The target is a CUB domain-containing protein from Panpulmonata.

Target sequence: MSCTDLWPIALSVFIIVSSPVFCKGKTNGRVIQTLEDEIGAENFTYYKLHRSGALRLELKSLLGDVDIYVSTEVQHPDYSNYDLKSETCGLDVIQIPSTMSRPVYIALFGHPNYLLSKYRLSTLEVEEPALDDYEILVDKYE

Starting nanobody, numbered sequentially along the chain: EVQLVESGGGLVQAGGSLRLSCVASGITISDESFAWYRQPPGNERDWVATIGRRRPFYADSVKGRFTVSRDNAKNTLYLQMNSLEPEDTATYYCWDTSTNIWGQGTLVTVSS

A model of the two together, with the target as the first chain:
């Protein structure tokens, strides 16, 4: 089973089953920012998350496979230096509680088995929505 | 093969406490990030807590009441749940973020 099939199948089945009968908890997962980019094998791309409040990061591997590592203390997280990580196939999820300090440093890592990977990184608000949700919440940096 | 087995669920009165266990096999928990999720009856799974590499993180709804920990010698994760409320009624799952492996779940029922 390829990485792209494991996470989408499990999450899709769970989401589909939950979505039709979903109650209040899921309604607070509104998407407030989405970005897409490409990343080569074994390369890192870094983002900062500035917005406070409880958030969820969703990293969808559109092509290949991309992993995510986050930290509030390490500006360039990696597979050895992180607070939270997700290395699943297809869709990676990081839950960012309101008590986690900002900025949150985010590292995306292109899986070595894929010469090129393409991803979508979405930031979702998991509490009541803010009035001005259109501003950029995540900045790419070096 | 990687397996996660939850236990410790049961019926408890509001205000009571329970400790859930998640025994891992086929993977060493000391190097991993694990999460607890819960699925209330008729609803989708909600995130509860994550035991990160350096420190734990909690959903706002459980902060101060729930505590995650690990025992590396027993390859076991724990969720200590205090001051339980009826809203905490759910099937609780542990989940490994690297392998996308879920346990079978353990039911917690909190009666008023």

All structures and outcomes here are computed rather than measured, so each verdict on binding is a prediction from the score of a modeled interface.

The first mutant, Thr97Tyr in the binder's CDR3, is predicted to bind more weakly than the starting design, which remains the incumbent. Thr97 hydrogen-bonds to the backbone of target Lys85 and pairs its own backbone with that of Glu87. The mutant cannot be placed reliably, so a poor fit for the rigid ring is only an inference.

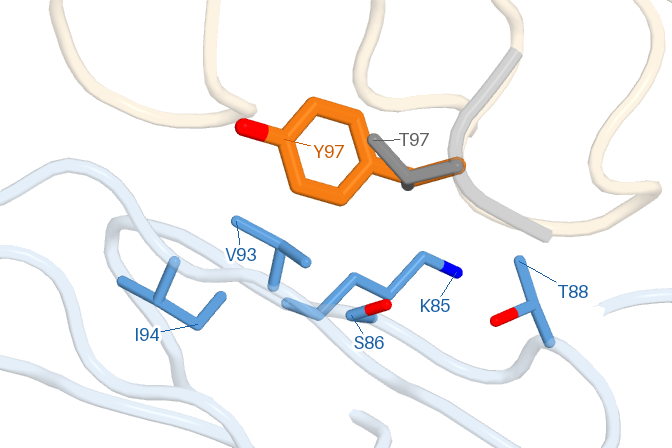
Thr97Tyr overlaid on the incumbent's pose, with the old side chain gray, the new one orange, and target residues including Lys85, Ser86 and Val93 blue. Throughout, dashed lines are the polar contacts of just the one model drawn; some don't hold up in repeat predictions, and the text doesn't count them.

With Glu32Val in CDR1, predicted affinity is lower. Glu32 forms a salt bridge with target Lys85, and the valine mutant has no dependable pose. A small hydrocarbon side chain probably has little to offer this polar spot.

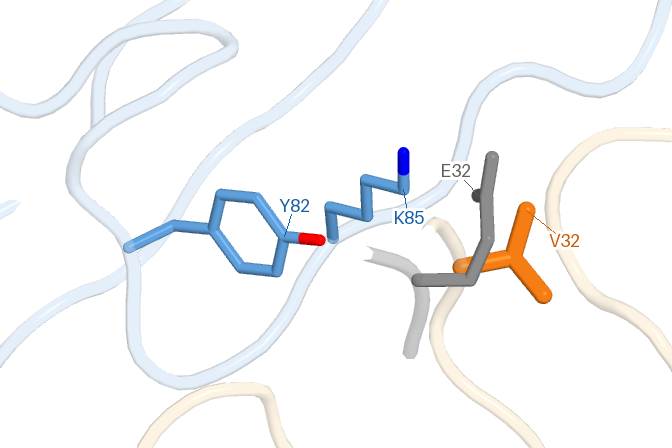
Glu32Val beside target Tyr82 and Lys85.

Phe57Tyr in CDR2 is about level with the incumbent by the score and is not kept. Phe57 rests against target Asp83, Leu84, Pro97 and Met100. Tyrosine preserves the hydrophobic contacts, suggesting that either ring suits this patch. The bridge from binder Glu32 to target Lys85 disappears, so it may be dispensable.

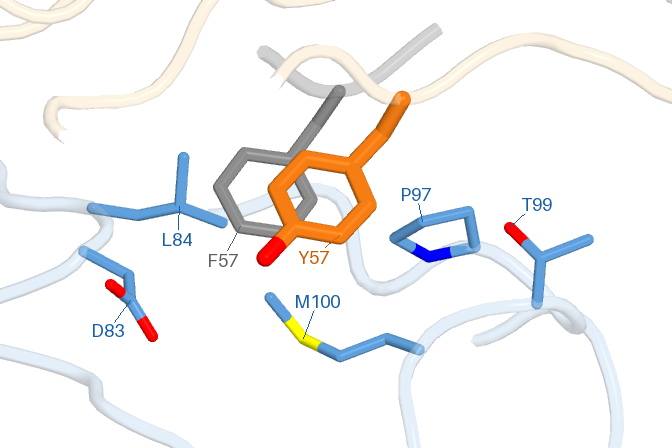
Phe57Tyr with target Asp83, Leu84, Pro97 and Met100.

Phe57Asp is inferior by the score. No convincing complex emerges, but aspartate removes the ring from a largely hydrophobic patch and would put a negative charge near target Asp83. Both are plausible costs.

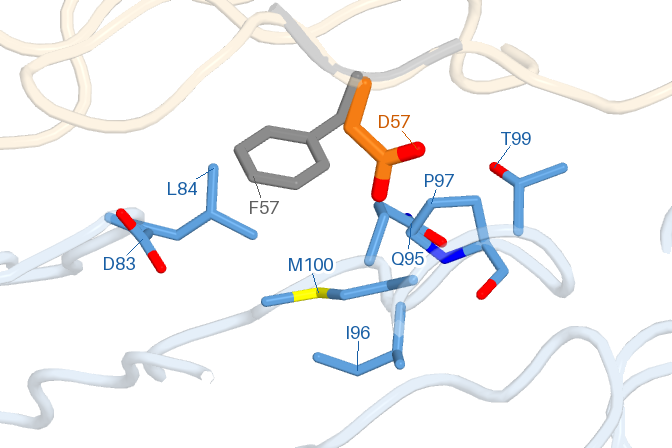
Phe57Asp on the incumbent's pose, near target Asp83, Leu84, Pro97 and Met100.

Thr50Glu in CDR2 leaves predicted affinity about the same, so threonine stays. Both side chains lie against target Leu84. Glutamate's methylene groups may stand in for threonine's methyl, while its charge finds no partner.

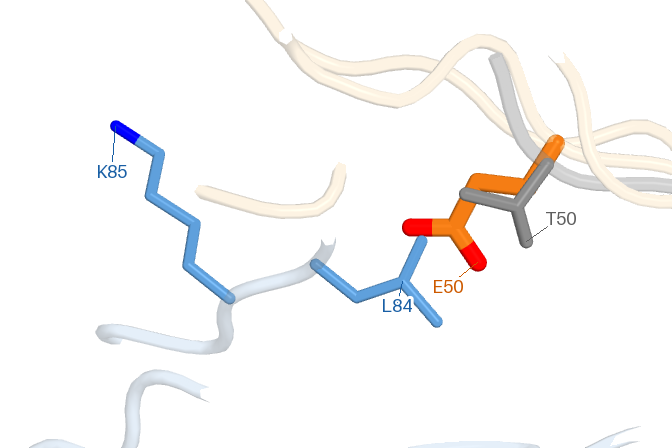
Thr50Glu beside target Leu84 and Lys85.

The CDR3 mutant Ser98Gly is predicted to bind more weakly. Binder Ser98 hydrogen-bonds to target Lys85 and Glu87. Glycine has no hydroxyl and makes loops more flexible, either of which might explain why the model cannot settle on a pose.

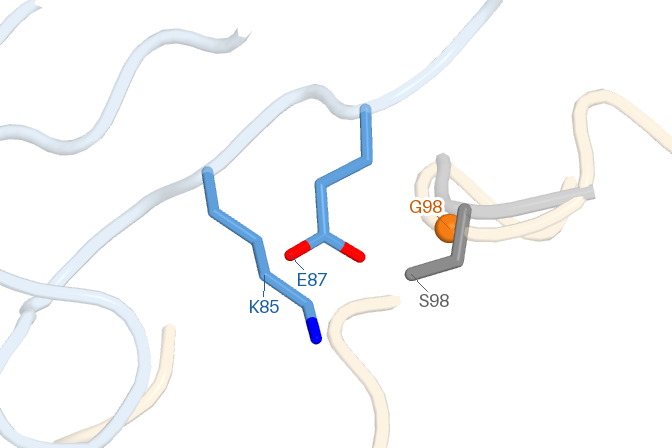
Ser98Gly on the incumbent's pose, with target Lys85 and Glu87.

Predicted affinity is lower for Ser33Asp + Arg53Tyr + Thr97Ile, which alters all three CDRs. In the incumbent, Ser33 grazes target Leu84 and Lys85, Arg53 engages target Ser80, Tyr82 and Asp83, and Thr97 bonds to the target backbone. The mutant's placement is uncertain, and no single substitution can be blamed.

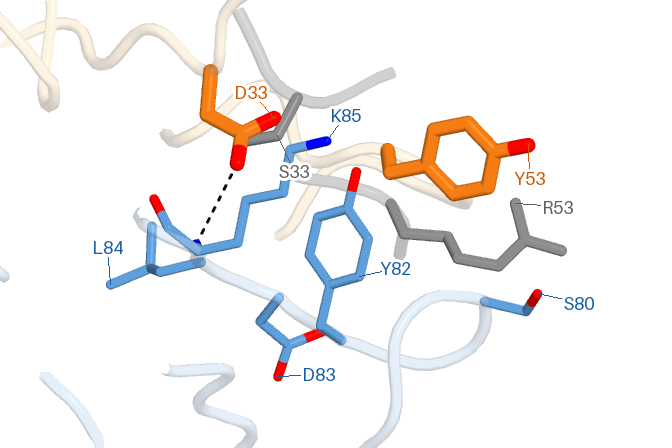
Arg53Tyr and Ser33Asp with target Ser80, Tyr82, Asp83, Leu84 and Lys85.

On its own, Arg53Thr in CDR2 is inferior by the score. Arginine hydrogen-bonds to the backbone of target Ser80, lies along Tyr82 and pairs backbones with Asp83. Threonine is probably too short to reproduce the side-chain contacts, though there is no trustworthy pose to check.

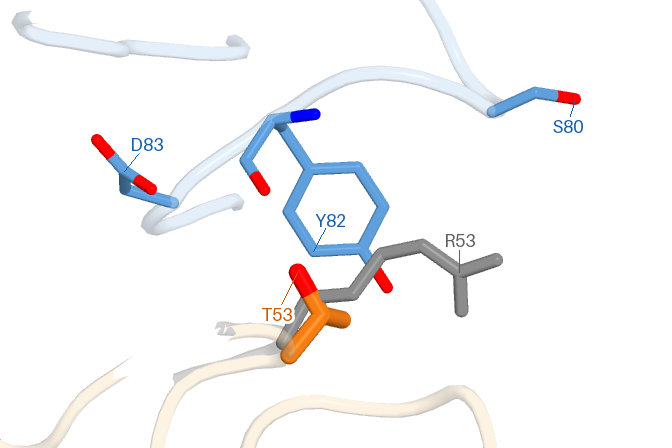
Arg53Thr on the incumbent's pose, with target Ser80, Tyr82 and Asp83.

Arg55Lys + Phe57Thr + Ser98Asp is predicted to bind more weakly. Binder Arg55, in CDR2, hydrogen-bonds to target Thr72 and forms salt bridges with Glu73 and Asp83. Lysine keeps that charge, but the ring at binder position 57 is gone and Asp98 could repel target Glu87. The mutant docks without confidence, and these effects cannot be separated.

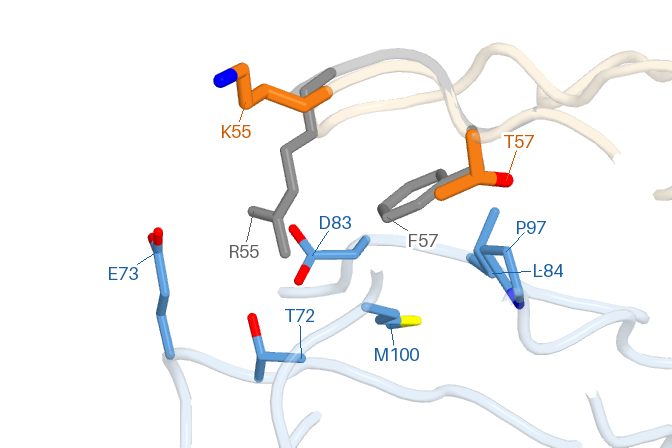
Phe57Thr and Arg55Lys on the incumbent's pose, near target Glu73, Asp83, Leu84 and Pro97.

For Arg55Lys + Thr97Ile + Asn100Ser, predicted affinity is lower. The substitutions change the partner of target Glu73 and Asp83, remove a CDR3 hydroxyl, and shorten binder Asn100, which sits against target Trp7 and Thr88. Without a reliable pose, any of them could be responsible.

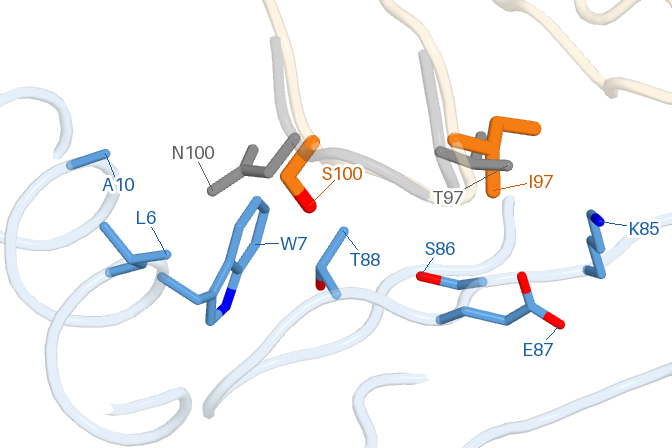
Thr97Ile and Asn100Ser on the incumbent's pose, near target Trp7, Lys85, Glu87 and Thr88.

Asp31Glu in CDR1 makes no clear difference to the score and is dropped. Asp31 hydrogen-bonds to target Tyr82 through its own backbone, whereas Glu31 only brushes Tyr82 and Lys85. That bond appears to contribute little.

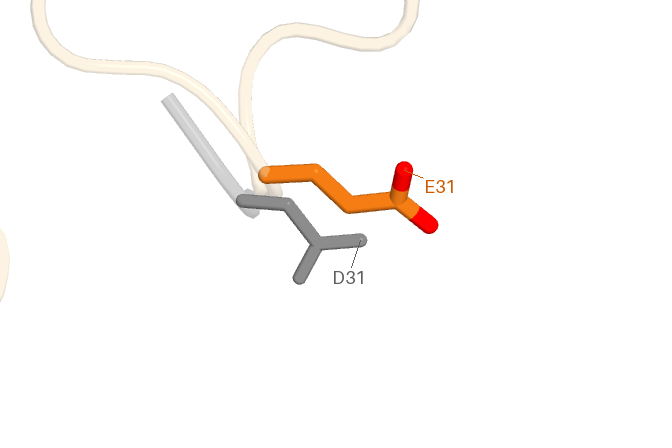
Asp31Glu, with no target residue near enough to draw.

Gly52Glu + Arg53Tyr + Thr97Leu is inferior by the score. Binder Gly52 lies just within reach of target Asp83 and Leu84, where glutamate could bring crowding and charge repulsion. The hydrogen-bonding side chains of binder Arg53 and Thr97 are also replaced, and the binding mode is unresolved, so the cause stays open.

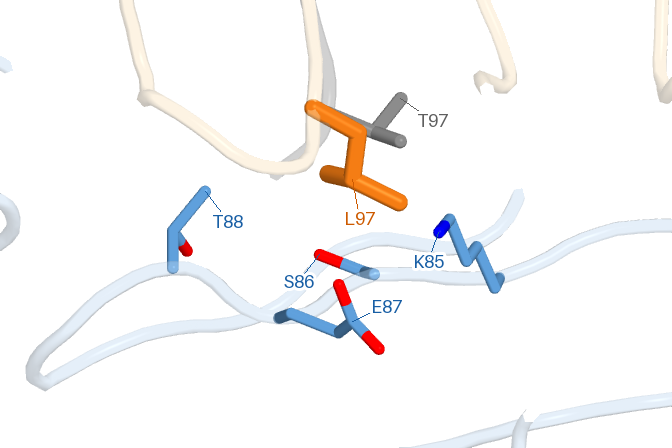
Thr97Leu on the incumbent's pose, with target Lys85, Ser86, Glu87 and Thr88.

Arg53Lys + Phe57Trp + Ser98Thr is predicted to bind far more tightly and becomes the incumbent. Lys53 retains arginine's contacts with target Ser80, Tyr82 and Asp83. Trp57 covers target Asp83, Pro97 and Met100, while Thr98 hydrogen-bonds to the backbone of target Lys85.

The nanobody also repositions. Its Thr50 now meets target Pro97, its Trp95 meets target Gln95, and its Tyr58 backbone bonds to target Thr99. In exchange, binder Glu32, Trp47 and Asp60 lose their contacts with target Lys85, Gln95 and Ser98, respectively. Each substitution preserves chemical character while changing shape, which may allow a better overall fit, but the credit belongs to the set.

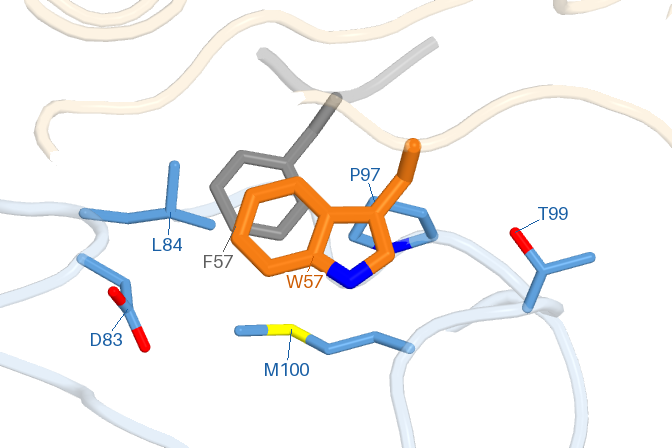
Phe57Trp with target Asp83, Leu84, Pro97, Thr99 and Met100.

Predicted affinity is higher with Thr97Met, which is carried forward. In the repositioned incumbent, Thr97 merely skims target Val93. Methionine reaches target Leu84, Ile94 and Gln95, and its backbone bonds to Ser86. The pose moves again: binder Ser33 engages target Leu84 and the Lys85 backbone, and binder Trp95 gains target Val93, although binder Thr50 leaves target Pro97. A flexible, unbranched hydrophobic chain seems to fill space that threonine cannot reach.

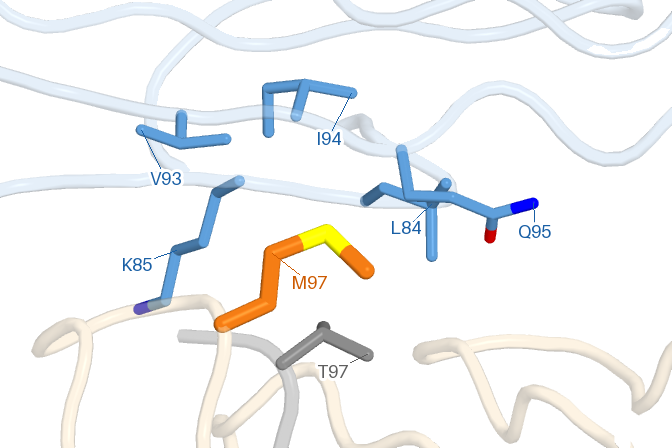
Thr97Met among target Leu84, Lys85, Val93, Ile94 and Gln95.

Ser33Ala + Met97Leu + Thr98Arg is far inferior by the score. Ala33 cannot hydrogen-bond to the target Lys85 backbone and hardly reaches Leu84. Of methionine's target partners, Leu97 keeps only Gln95. Arg98 leans on target Thr88 in place of Lys85 and Glu87. As the binder shifts, its Thr50 regains target Pro97, but its Asp31 and Trp95 lose target Tyr82 and Val93. The weakened grip along the target's Leu84 to Glu87 stretch probably explains the drop.

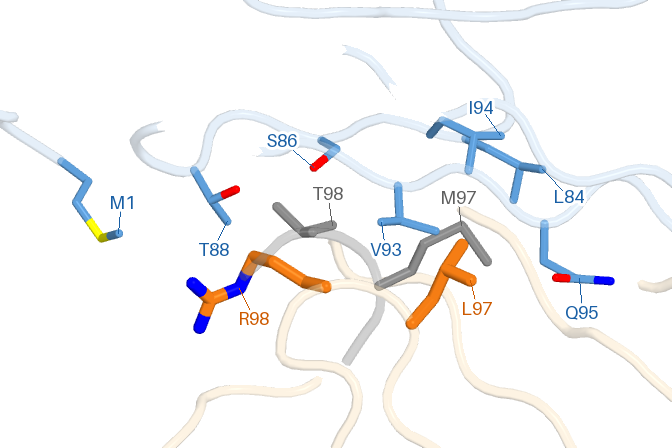
Met97Leu and Thr98Arg near target Leu84, Ser86, Thr88, Ile94 and Gln95.

With Thr99Arg in CDR3, predicted affinity is essentially unchanged, and the incumbent stands. Either residue makes only glancing contact with target Thr88, as would be expected at the rim of an interface.

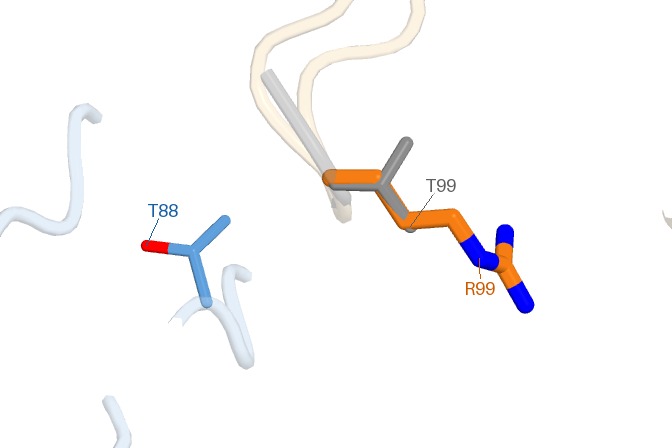
Thr99Arg beside target Thr88.

Ser33Asp alone is predicted to bind far more weakly. Serine fits against target Leu84 and hydrogen-bonds to the Lys85 backbone. The mutant yields no credible pose, perhaps because aspartate forces a larger, charged group into a close-fitting site and cannot donate a hydrogen bond as a hydroxyl does.

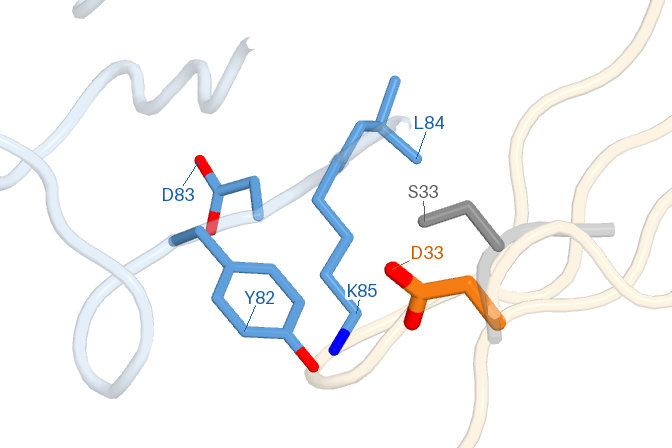
Ser33Asp with target Tyr82, Asp83, Leu84 and Lys85.

Asp31Phe is superior by the score and becomes the incumbent. Its own contacts do not explain this, since the backbone bond to target Tyr82 goes and phenylalanine finds no lasting partner. The benefit may be indirect: binder Glu32 now hydrogen-bonds to target Tyr82, and binder Tyr37 and Thr50 settle against target Gln95 and Leu84. Binder Thr98 meanwhile loses its bond to the target Lys85 backbone.

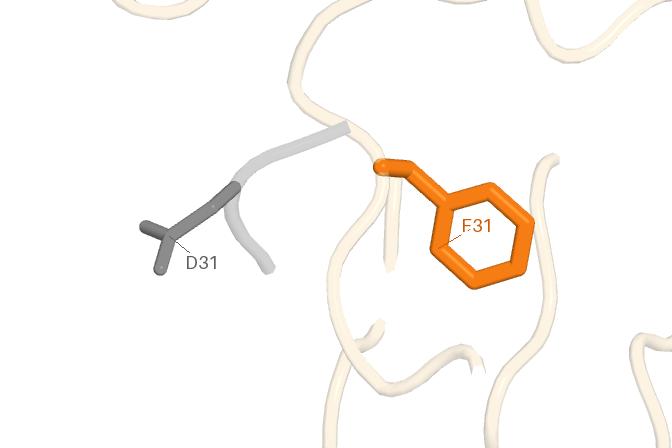
Asp31Phe with the previous binder overlaid on the new pose and no target residue near enough to draw.

The best design overall carries Asp31Phe + Arg53Lys + Phe57Trp + Thr97Met + Ser98Thr. It has a confidently modeled interface and is predicted to bind far more tightly than the start.

Its sequence: EVQLVESGGGLVQAGGSLRLSCVASGITISFESFAWYRQPPGNERDWVATIGKRRPWYADSVKGRFTVSRDNAKNTLYLQMNSLEPEDTATYYCWDMTTNIWGQGTLVTVSS

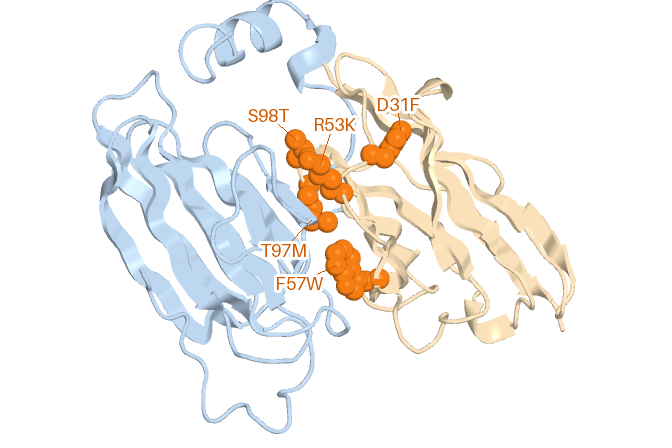
The whole final complex, with the target pale blue, the binder pale orange and side chains that differ from the start as orange spheres.

The predictions favor a binder that follows the target from Ser80 to Glu87 with hydrogen bonds, many to the backbone, while covering the hydrophobic surface of Leu84, Val93, Ile94, Pro97 and Met100. In CDR2, that means an aromatic at 57, tryptophan in the best design, a long basic residue at 53 along target Tyr82, and Arg54 opposite target Asp83. In CDR3, they favor methionine at 97 against target Ile94, a small hydroxyl-bearing residue at 98, and Trp95 over target Val93 and Gln95. CDR1 does best with serine at 33, glutamate at 32 and, apparently indirectly, phenylalanine at 31. The binder's framework contributes too, with Tyr37 on target Gln95, Trp47 on target Pro97, and Arg45, Tyr93 and Trp102 around target Lys24 and Gly25.

On the binder, the predictions argue against aspartate at 33 or 57 and, at least in the starting design, valine at 32, threonine at 53, tyrosine at 97 and glycine at 98. Glutamate at 50 and arginine at 99 are tolerated but bring no predicted gain.